Nanobody variants against a DUF1801 domain-containing protein

The target is a DUF1801 domain-containing protein from Gammaproteobacteria: MSNNRINSLLEDIRHQSEERYALVQALREMIASAGDDVTEEVKYGGFLFSSQRDFAGVFSYTRHVSVELSEGARLDDPHNVLEGGGKHRRHIKLQSLADIEQKQVGEYVRAAYRHQS

The starting nanobody, numbered sequentially along its chain: QVQLVESGGGLVQAGGSLRLSCAASGSNAFLRATGWYRQAPGKQRELVAAINTFGFTYYADSVKGRFTISRGNAKNTVYLQMNSLSVEDTAVYYCAARTELVVRPITNEGIYAYWGQGTQVTVSS

The predicted pose of the binder on its target:
Amino acid sequence: MSNNRINSLLEDIRHQSEERYALVQALREMIASAGDDVTEEVKYGGFLFSSQRDFAGVFSYTRHVSVELSEGARLDDPHNVLEGGGKHRRHIKLQSLADIEQKQVGEYVRAAYRHQS
Amino acid sequence: QVQLVESGGGLVQAGGSLRLSCAASGSNAFLRATGWYRQAPGKQRELVAAINTFGFTYYADSVKGRFTISRGNAKNTVYLQMNSLSVEDTAVYYCAARTELVVRPITNEGIYAYWGQGTQVTVSS
């Protein structure tokens, strides 16, 4: 069931942009690596990741991909890459694969995973 | 398509150190994920350490603080630095690798498509 929805959304993204597809796939691989208990589901047009609670999501938009951090407001932002003004959520905008390293996305994903409890 | 060759094993006294290397060759030897497994006589093979292309790592509790996994500058080599070795670390050490993208934890043995022949590590007292 969930694999069908994941594959369907991936194919939709790929038809729109090979570049955003590659970026989405790299981000999915990274976030799933955060822990053995990480699960993934499709919701609200994106990929949502949880262990004990939701902690991250990957959303493909027309001109960029965002990594959403469910409790991003609680994270330190030493690289000044978190966007959003809400009570809980923050996101990181990515235009290319190079942004994953340049914006230190792995650091924020690992911190978000550790912070959920 | 991809061959993995371990090196750096051997005989070492307890308290000593060894550095294992895993080198990949072949037509797509980019290591997206690498795990070091070990198997002592009469025991099940166990994951010791793993690393992926994003720098996320795993260490078994029995080796935390003593072993360090790292990637080489070339994307076809991974190292295992083993410090403060004890006789319980004696085993054949295997490199396992995945070169294709897979959205699964690096602790999942099933993701590793390629395995080396193994290198013996023997720790004497």

All structures and binding effects here are computed rather than measured, so they may be mistaken.

1. Each trial modifies the template, meaning the best design so far, which at first is the starting nanobody. Val102→Ile enlarges a binder residue in CDR3 that only grazes target Glu29. Relative to the template, the substitution is predicted to weaken the association with the target. The variant cannot be placed reliably on the target, and so light an original contact does not explain why. Val102 stays.

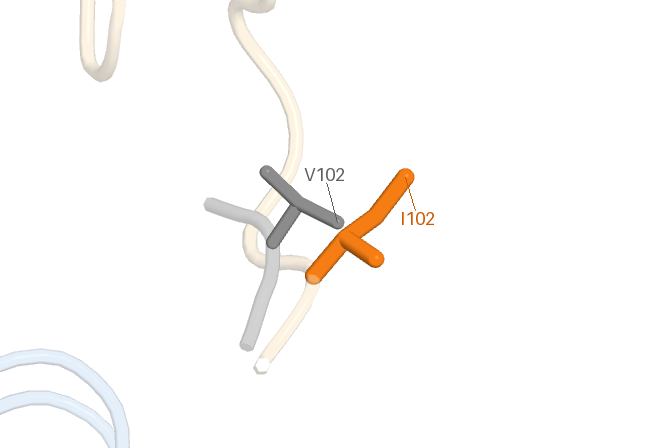
Val102→Ile, with no target residue near enough to draw; in the close-ups, old side chains are gray, new ones orange and target residues blue. Each close-up shows one of several predicted models, with close polar atoms joined by dashes; the description keeps to bonds found in a majority of the models.

2. Tyr58→Lys puts a flexible, positive side chain in CDR2, where the tyrosine has no consistent contact with the target. The prediction is that it may render the binder more potent than the template. Lys58 just reaches target Asp36, and binder Arg98 gains a salt bridge to target Glu29. A positive charge probably suits the acidic loop residue nearby, and the new bridge may also contribute. Lys58 enters the template.

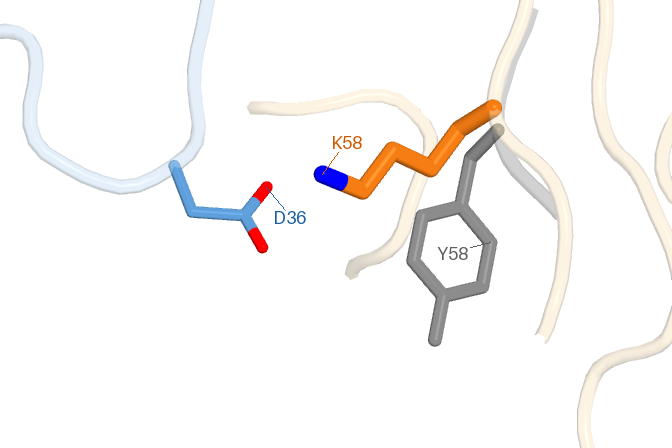
Tyr58→Lys, shown with target Asp36.

3. Asn52→Pro replaces a CDR2 residue that hydrogen-bonds to target Ser33. For this variant, the modelled interface binds worse than the template's. Proline rests against target Glu29 instead, and its neighbors rearrange. Binder Phe56 gains a backbone hydrogen bond to target Ser33, but binder Phe54 loses its packing with target Glu29 and Met30, and the salt bridge from binder Arg98 disappears. The losses apparently outweigh the gains, perhaps because proline constrains the loop. Asn52 stays.

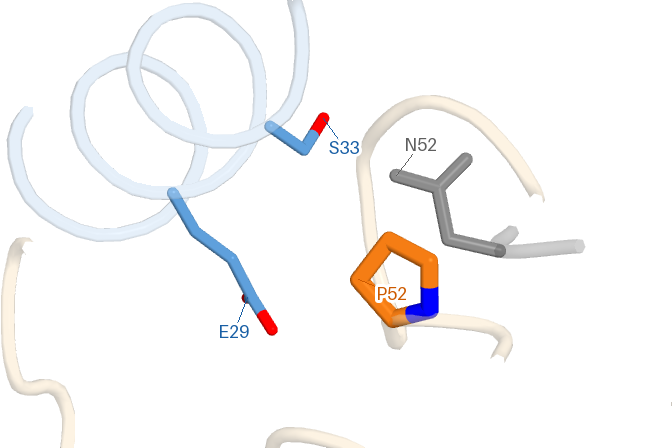
Asn52→Pro, shown with target Glu29 and Ser33.

4. Asn108→Asp introduces a negative charge at a CDR3 position with no lasting target contact. Predicted affinity falls far below the template's, and no dependable binding arrangement emerges. Direct contacts cannot account for this. Repulsion from the target's acidic residues or a change in loop shape is possible, but both are conjecture. Asn108 is retained.

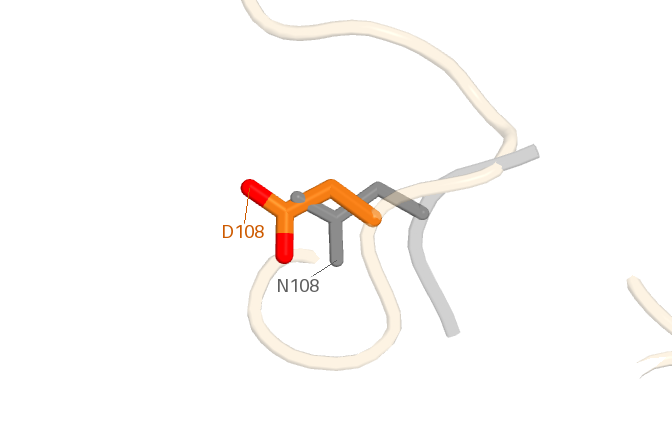
Asn108→Asp, with no target residue close enough to be shown.

5. Leu101→Ile changes a CDR3 residue that lies against Gln25 and Glu29, one turn apart on a target helix. The binder bearing it is expected to engage the target less tightly than the template does. Isoleucine keeps both partners, so the difference may lie in the quality of the fit: it branches nearer the backbone and has less freedom to settle against the helix. Leu101 stays.

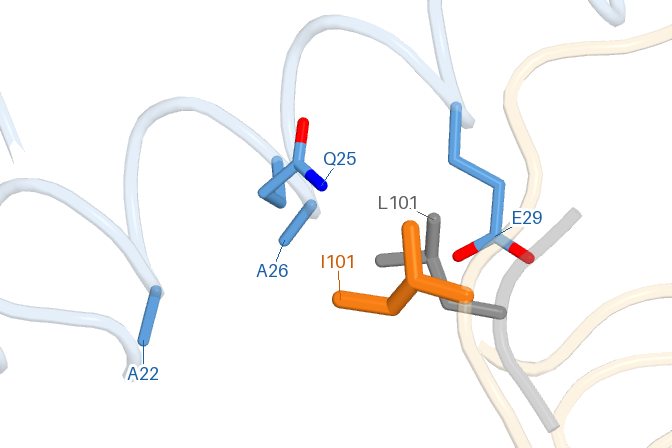
Leu101→Ile, shown with target Ala22, Gln25, Ala26 and Glu29.

6. Phe56→Tyr adds a hydroxyl to a CDR2 ring nestled among target Met30, Ser33, Ala34, Gly106, Val109 and Arg110. In the prediction, the variant looks like a far worse binder than the template. Its position on the target is uncertain. A likely reason is that this largely nonpolar site between helices has little room for a hydroxyl, which is also costly to bury without a hydrogen-bond partner. Phe56 is kept.

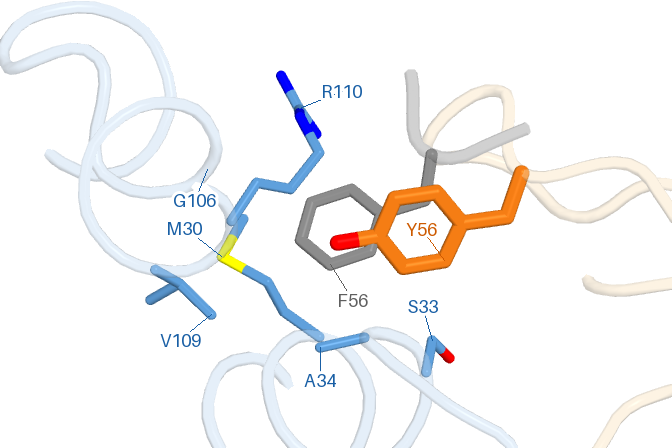
Phe56→Tyr, shown with target Met30, Ser33, Ala34, Gly106, Val109 and Arg110.

7. Phe54→Met and Phe56→Arg replace two CDR2 rings together. Phe54 touches target Ala26, Glu29, Met30 and Ile100, while Phe56 occupies the adjoining site just described. Relative to the template, the pair greatly weakens the computed association. No trustworthy complex results. Methionine lacks the flat face of a ring, and arginine brings charge into nonpolar surroundings, so either could be responsible. Neither is carried forward.

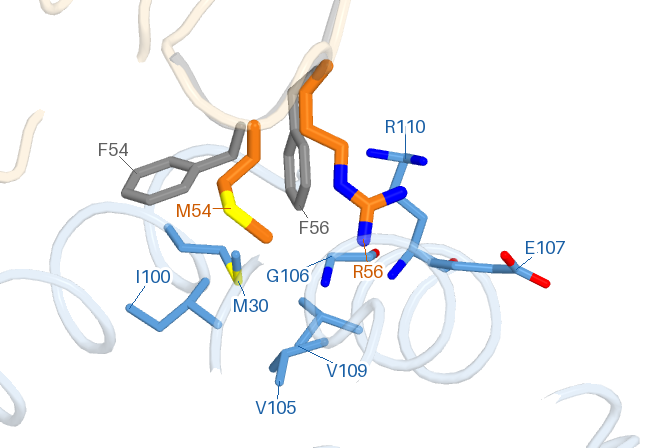
Phe54→Met and Phe56→Arg, laid onto the template's pose, with target residues including Met30, Ile100, Gly106, Val109 and Arg110.

8. Arg32→Tyr in CDR1 accompanies Ile111→Ala in CDR3. Arg32 forms a salt bridge with target Glu29, whereas Ile111 has no regular partner on the target. As modelled, these substitutions may render the binder far less potent than the template. The variant has no well-defined placement. Losing the charge pair is a plausible cause, although this trial cannot separate it from any effect of alanine on CDR3. Both are dropped.

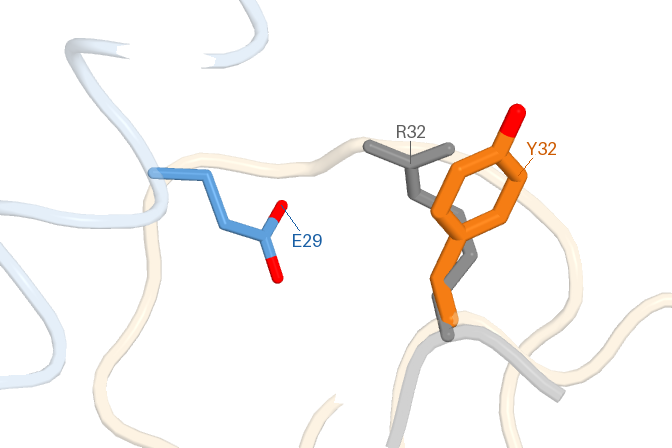
Arg32→Tyr, shown with target Glu29.

9. Arg32→Phe changes the same salt-bridge partner of target Glu29, this time alone. For this variant, the predicted interface binds far worse than the template's. Its contacts cannot be assigned with confidence. Replacing Arg32 is thus sufficient for a large loss, probably because a neutral ring offers the glutamate neither an opposite charge nor arginine's hydrogen bonds. Arg32 stays.

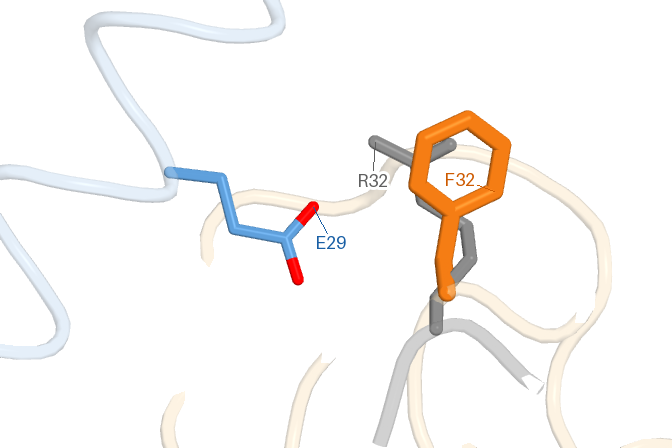
Arg32→Phe, shown with target Glu29.

10. Phe56→Leu and Lys58→Arg alter two CDR2 residues, the ring lodged between the target's helices and the lysine that brushes target Asp36. Predicted affinity goes down sharply from the template's, and the binding geometry is unresolved. Leucine may fill the ring's site poorly, or the bulkier arginine may fit badly despite preserving the charge. Neither is tested alone, and neither is kept.

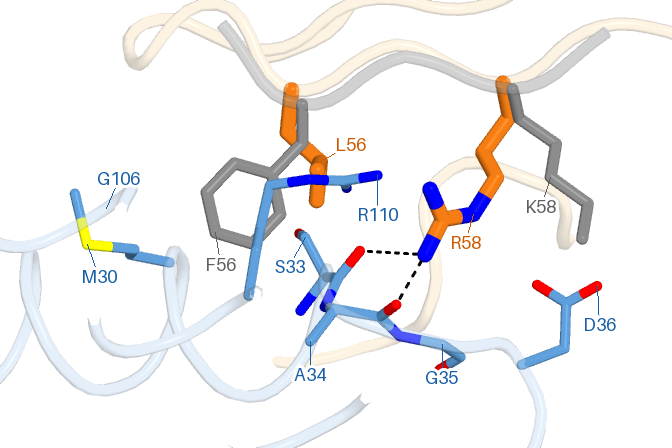
Phe56→Leu and Lys58→Arg, shown with target Met30, Ser33, Ala34, Gly35, Asp36, Gly106 and Arg110.

11. Arg104→Ala trims a long, charged CDR3 side chain that has no persistent target contact. The binder bearing it is predicted to engage the target much more tightly than the template does. Ala104 only skims target Ala32 and Ser33, and binder Phe54 loses its contact with target Ala26, so the contacts do not explain a gain this large. Removing bulk or charge may let CDR3 settle more easily against the helix. Ala104 joins the template.

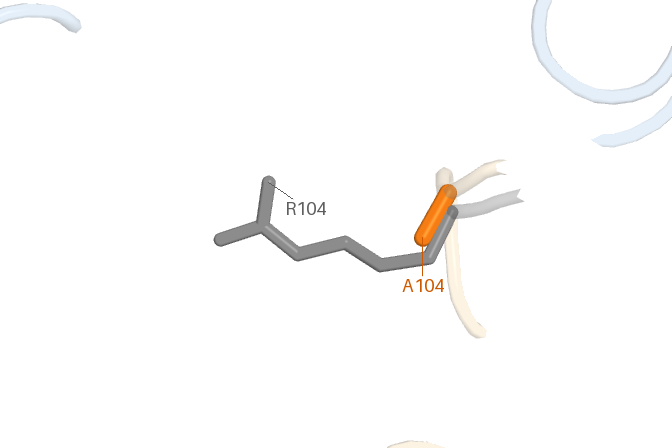
Arg104→Ala, with no target residue near enough to appear.

12. Ala104→Val and Thr107→Arg both enlarge CDR3 side chains. Ala104 lightly meets target Ala32 and Ser33, while Thr107 leans against target Asp36 and hydrogen-bonds to it. By prediction, the variant looks like a much worse binder than the template. No reliable docking emerges. Arginine could in principle pair with aspartate, but it may be too long here, and valine may crowd the loop. Their effects cannot be separated, and both are discarded.

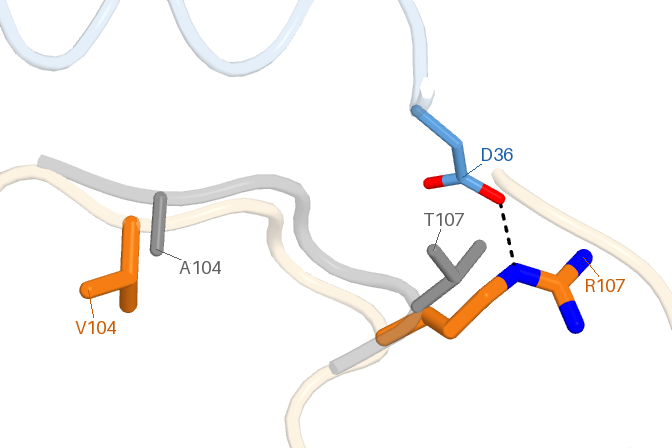
Ala104→Val and Thr107→Arg, shown with target Asp36.

13. Ile106→Leu moves the branch point of a binder CDR3 residue that has only marginal contact with target Ser33. Relative to the template, it strengthens the predicted association. Leu106 now sits against Ser33, and binder Lys58 forms a salt bridge with target Asp36. Leucine's shape seems to fit this part of the helix better, perhaps also helping the charge pair to close. Leu106 is carried forward.

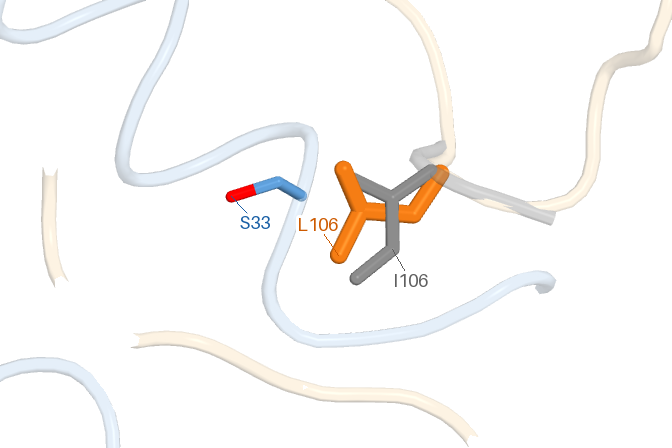
Ile106→Leu, shown with target Ser33.

14. Leu101→Ile is combined with Val103→Tyr in CDR3. Leu101 contacts target Gln25 and Glu29, and Val103 contacts target Arg28 and Glu29. The computed result is that the pair may render the binder far less potent than the template. The variant cannot be positioned with confidence. Ile101 alone gives a smaller loss on an earlier template in trial 5, which suggests, without proving, that the large tyrosine adds crowding at the helix. The template is unchanged.

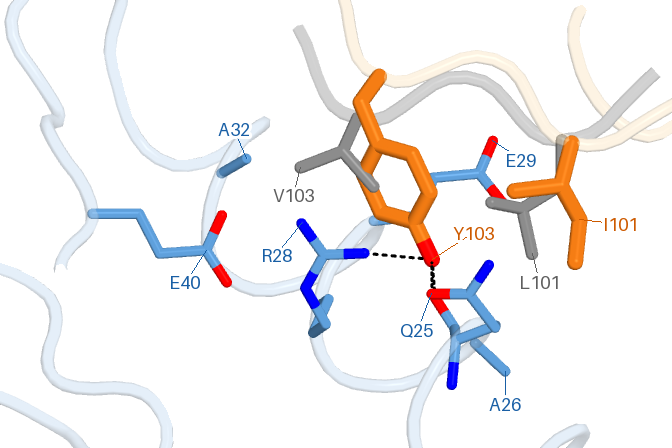
Leu101→Ile and Val103→Tyr, shown with target Gln25, Ala26, Arg28, Glu29, Ala32 and Glu40.

15. Arg32→Trp puts the largest aromatic side chain in place of the CDR1 arginine that pairs with target Glu29. For this variant, the modelled interface binds far worse than the template's, with no clear bound arrangement. Tryptophan can donate a hydrogen bond but has no positive charge. Together with the phenylalanine and tyrosine variants, this suggests that the position needs charge, tolerates rings poorly, or both. Arg32 remains.

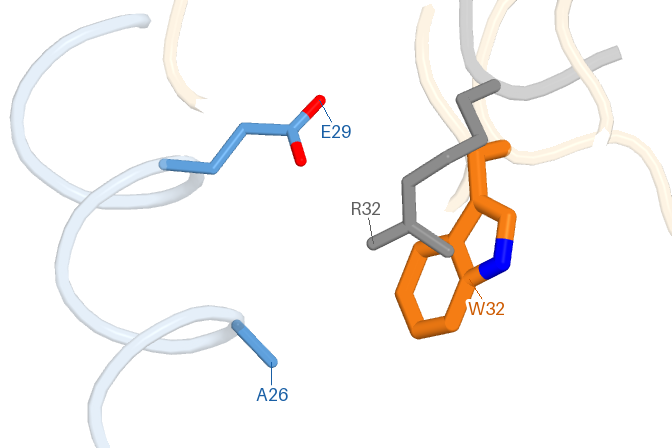
Arg32→Trp, shown with target Ala26 and Glu29.

16. Phe54→Leu in CDR2 comes with Arg98→Trp in CDR3. In the template, Phe54 lies against target Glu29, Met30 and Ile100, and Arg98 makes a salt bridge with that same glutamate. Predicted affinity drops steeply, and the complex is too uncertain to show new contacts. A smaller nonpolar surface and a missing charge pair are both plausible causes, with their shares unknown. Neither substitution is adopted.

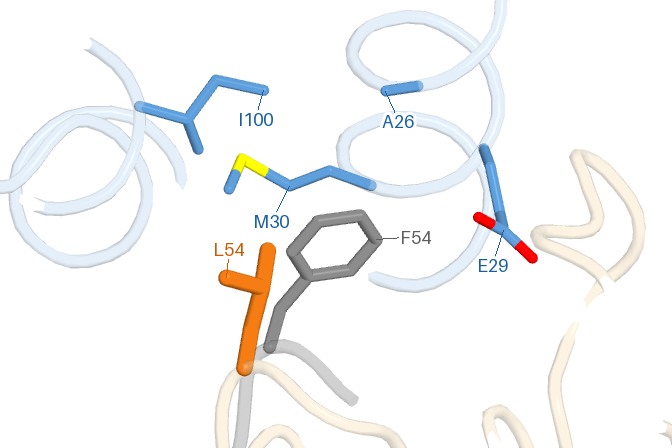
Phe54→Leu, laid onto the template's pose, with target Ala26, Glu29, Met30 and Ile100.

17. Thr53→Ile in CDR2 is paired with Thr107→Ser in CDR3. Thr53 makes no sustained target contact, while Thr107 both hydrogen-bonds to target Asp36 and rests against it. The binder bearing both is expected to engage the target more tightly than the template does. Ser107 keeps the hydrogen bond but gives up the packing, and Ile53 still has no regular target partner. These contacts do not explain the gain, which may reflect loop shape and cannot be assigned to either substitution. Both are kept.

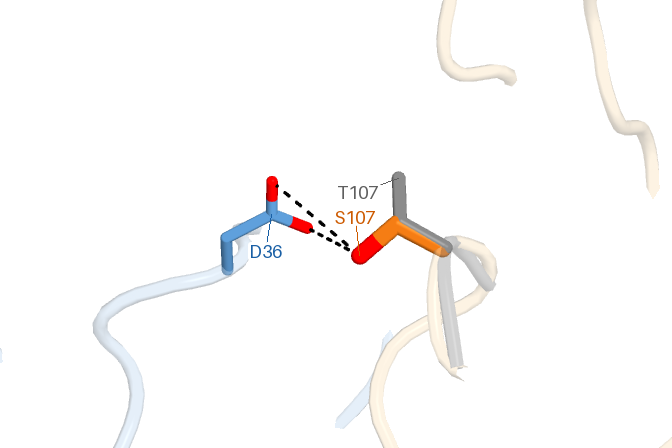
Thr107→Ser, shown with target Asp36.

The best design of the series carries Thr53→Ile, Tyr58→Lys, Arg104→Ala, Ile106→Leu and Thr107→Ser. It is predicted to bind far better than the starting nanobody, and its interface is modelled with confidence.

Its sequence is: QVQLVESGGGLVQAGGSLRLSCAASGSNAFLRATGWYRQAPGKQRELVAAINIFGFTKYADSVKGRFTISRGNAKNTVYLQMNSLSVEDTAVYYCAARTELVVAPLSNEGIYAYWGQGTQVTVSS

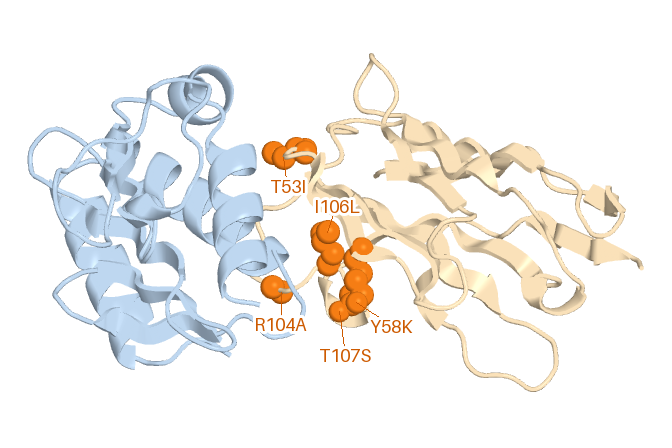
The whole final complex, with the target in pale blue, the binder in pale orange and the side chains that differ from the start as orange spheres.

The predictions favor a binder that covers the target helix from Gln25 to Ala34 with closely fitted nonpolar side chains. Binder Phe54 and Phe56 span from there to target Ile100, Gly106, Val109 and Arg110, and in the final design Phe54 also makes a backbone hydrogen bond to Arg110. Phenylalanine is the preferred choice at both positions, with the clearest evidence at 56. In the binder's CDR3, leucine is favored over isoleucine at 101 and 106, alongside a compact Val103 and a small Ala104.

Around this packing, the predictions favor positive charges facing the target's acidic residues: binder Arg32 and Arg98 for target Glu29, and binder Lys58 for target Asp36. Short polar side chains supply hydrogen bonds, from binder Asn52 to target Ser33 and from binder Ser107 to target Asp36, against which binder Pro105 also rests.

On the evidence of single substitutions, the binder should avoid aromatic rings at 32, proline at 52, tyrosine at 56, isoleucine at 102, arginine at 104 and aspartate at 108. Variants with methionine or leucine at 54, arginine or leucine at 56, tryptophan at 98, tyrosine at 103 or arginine at 107 are also predicted to bind much worse, although each of these is seen only alongside another substitution.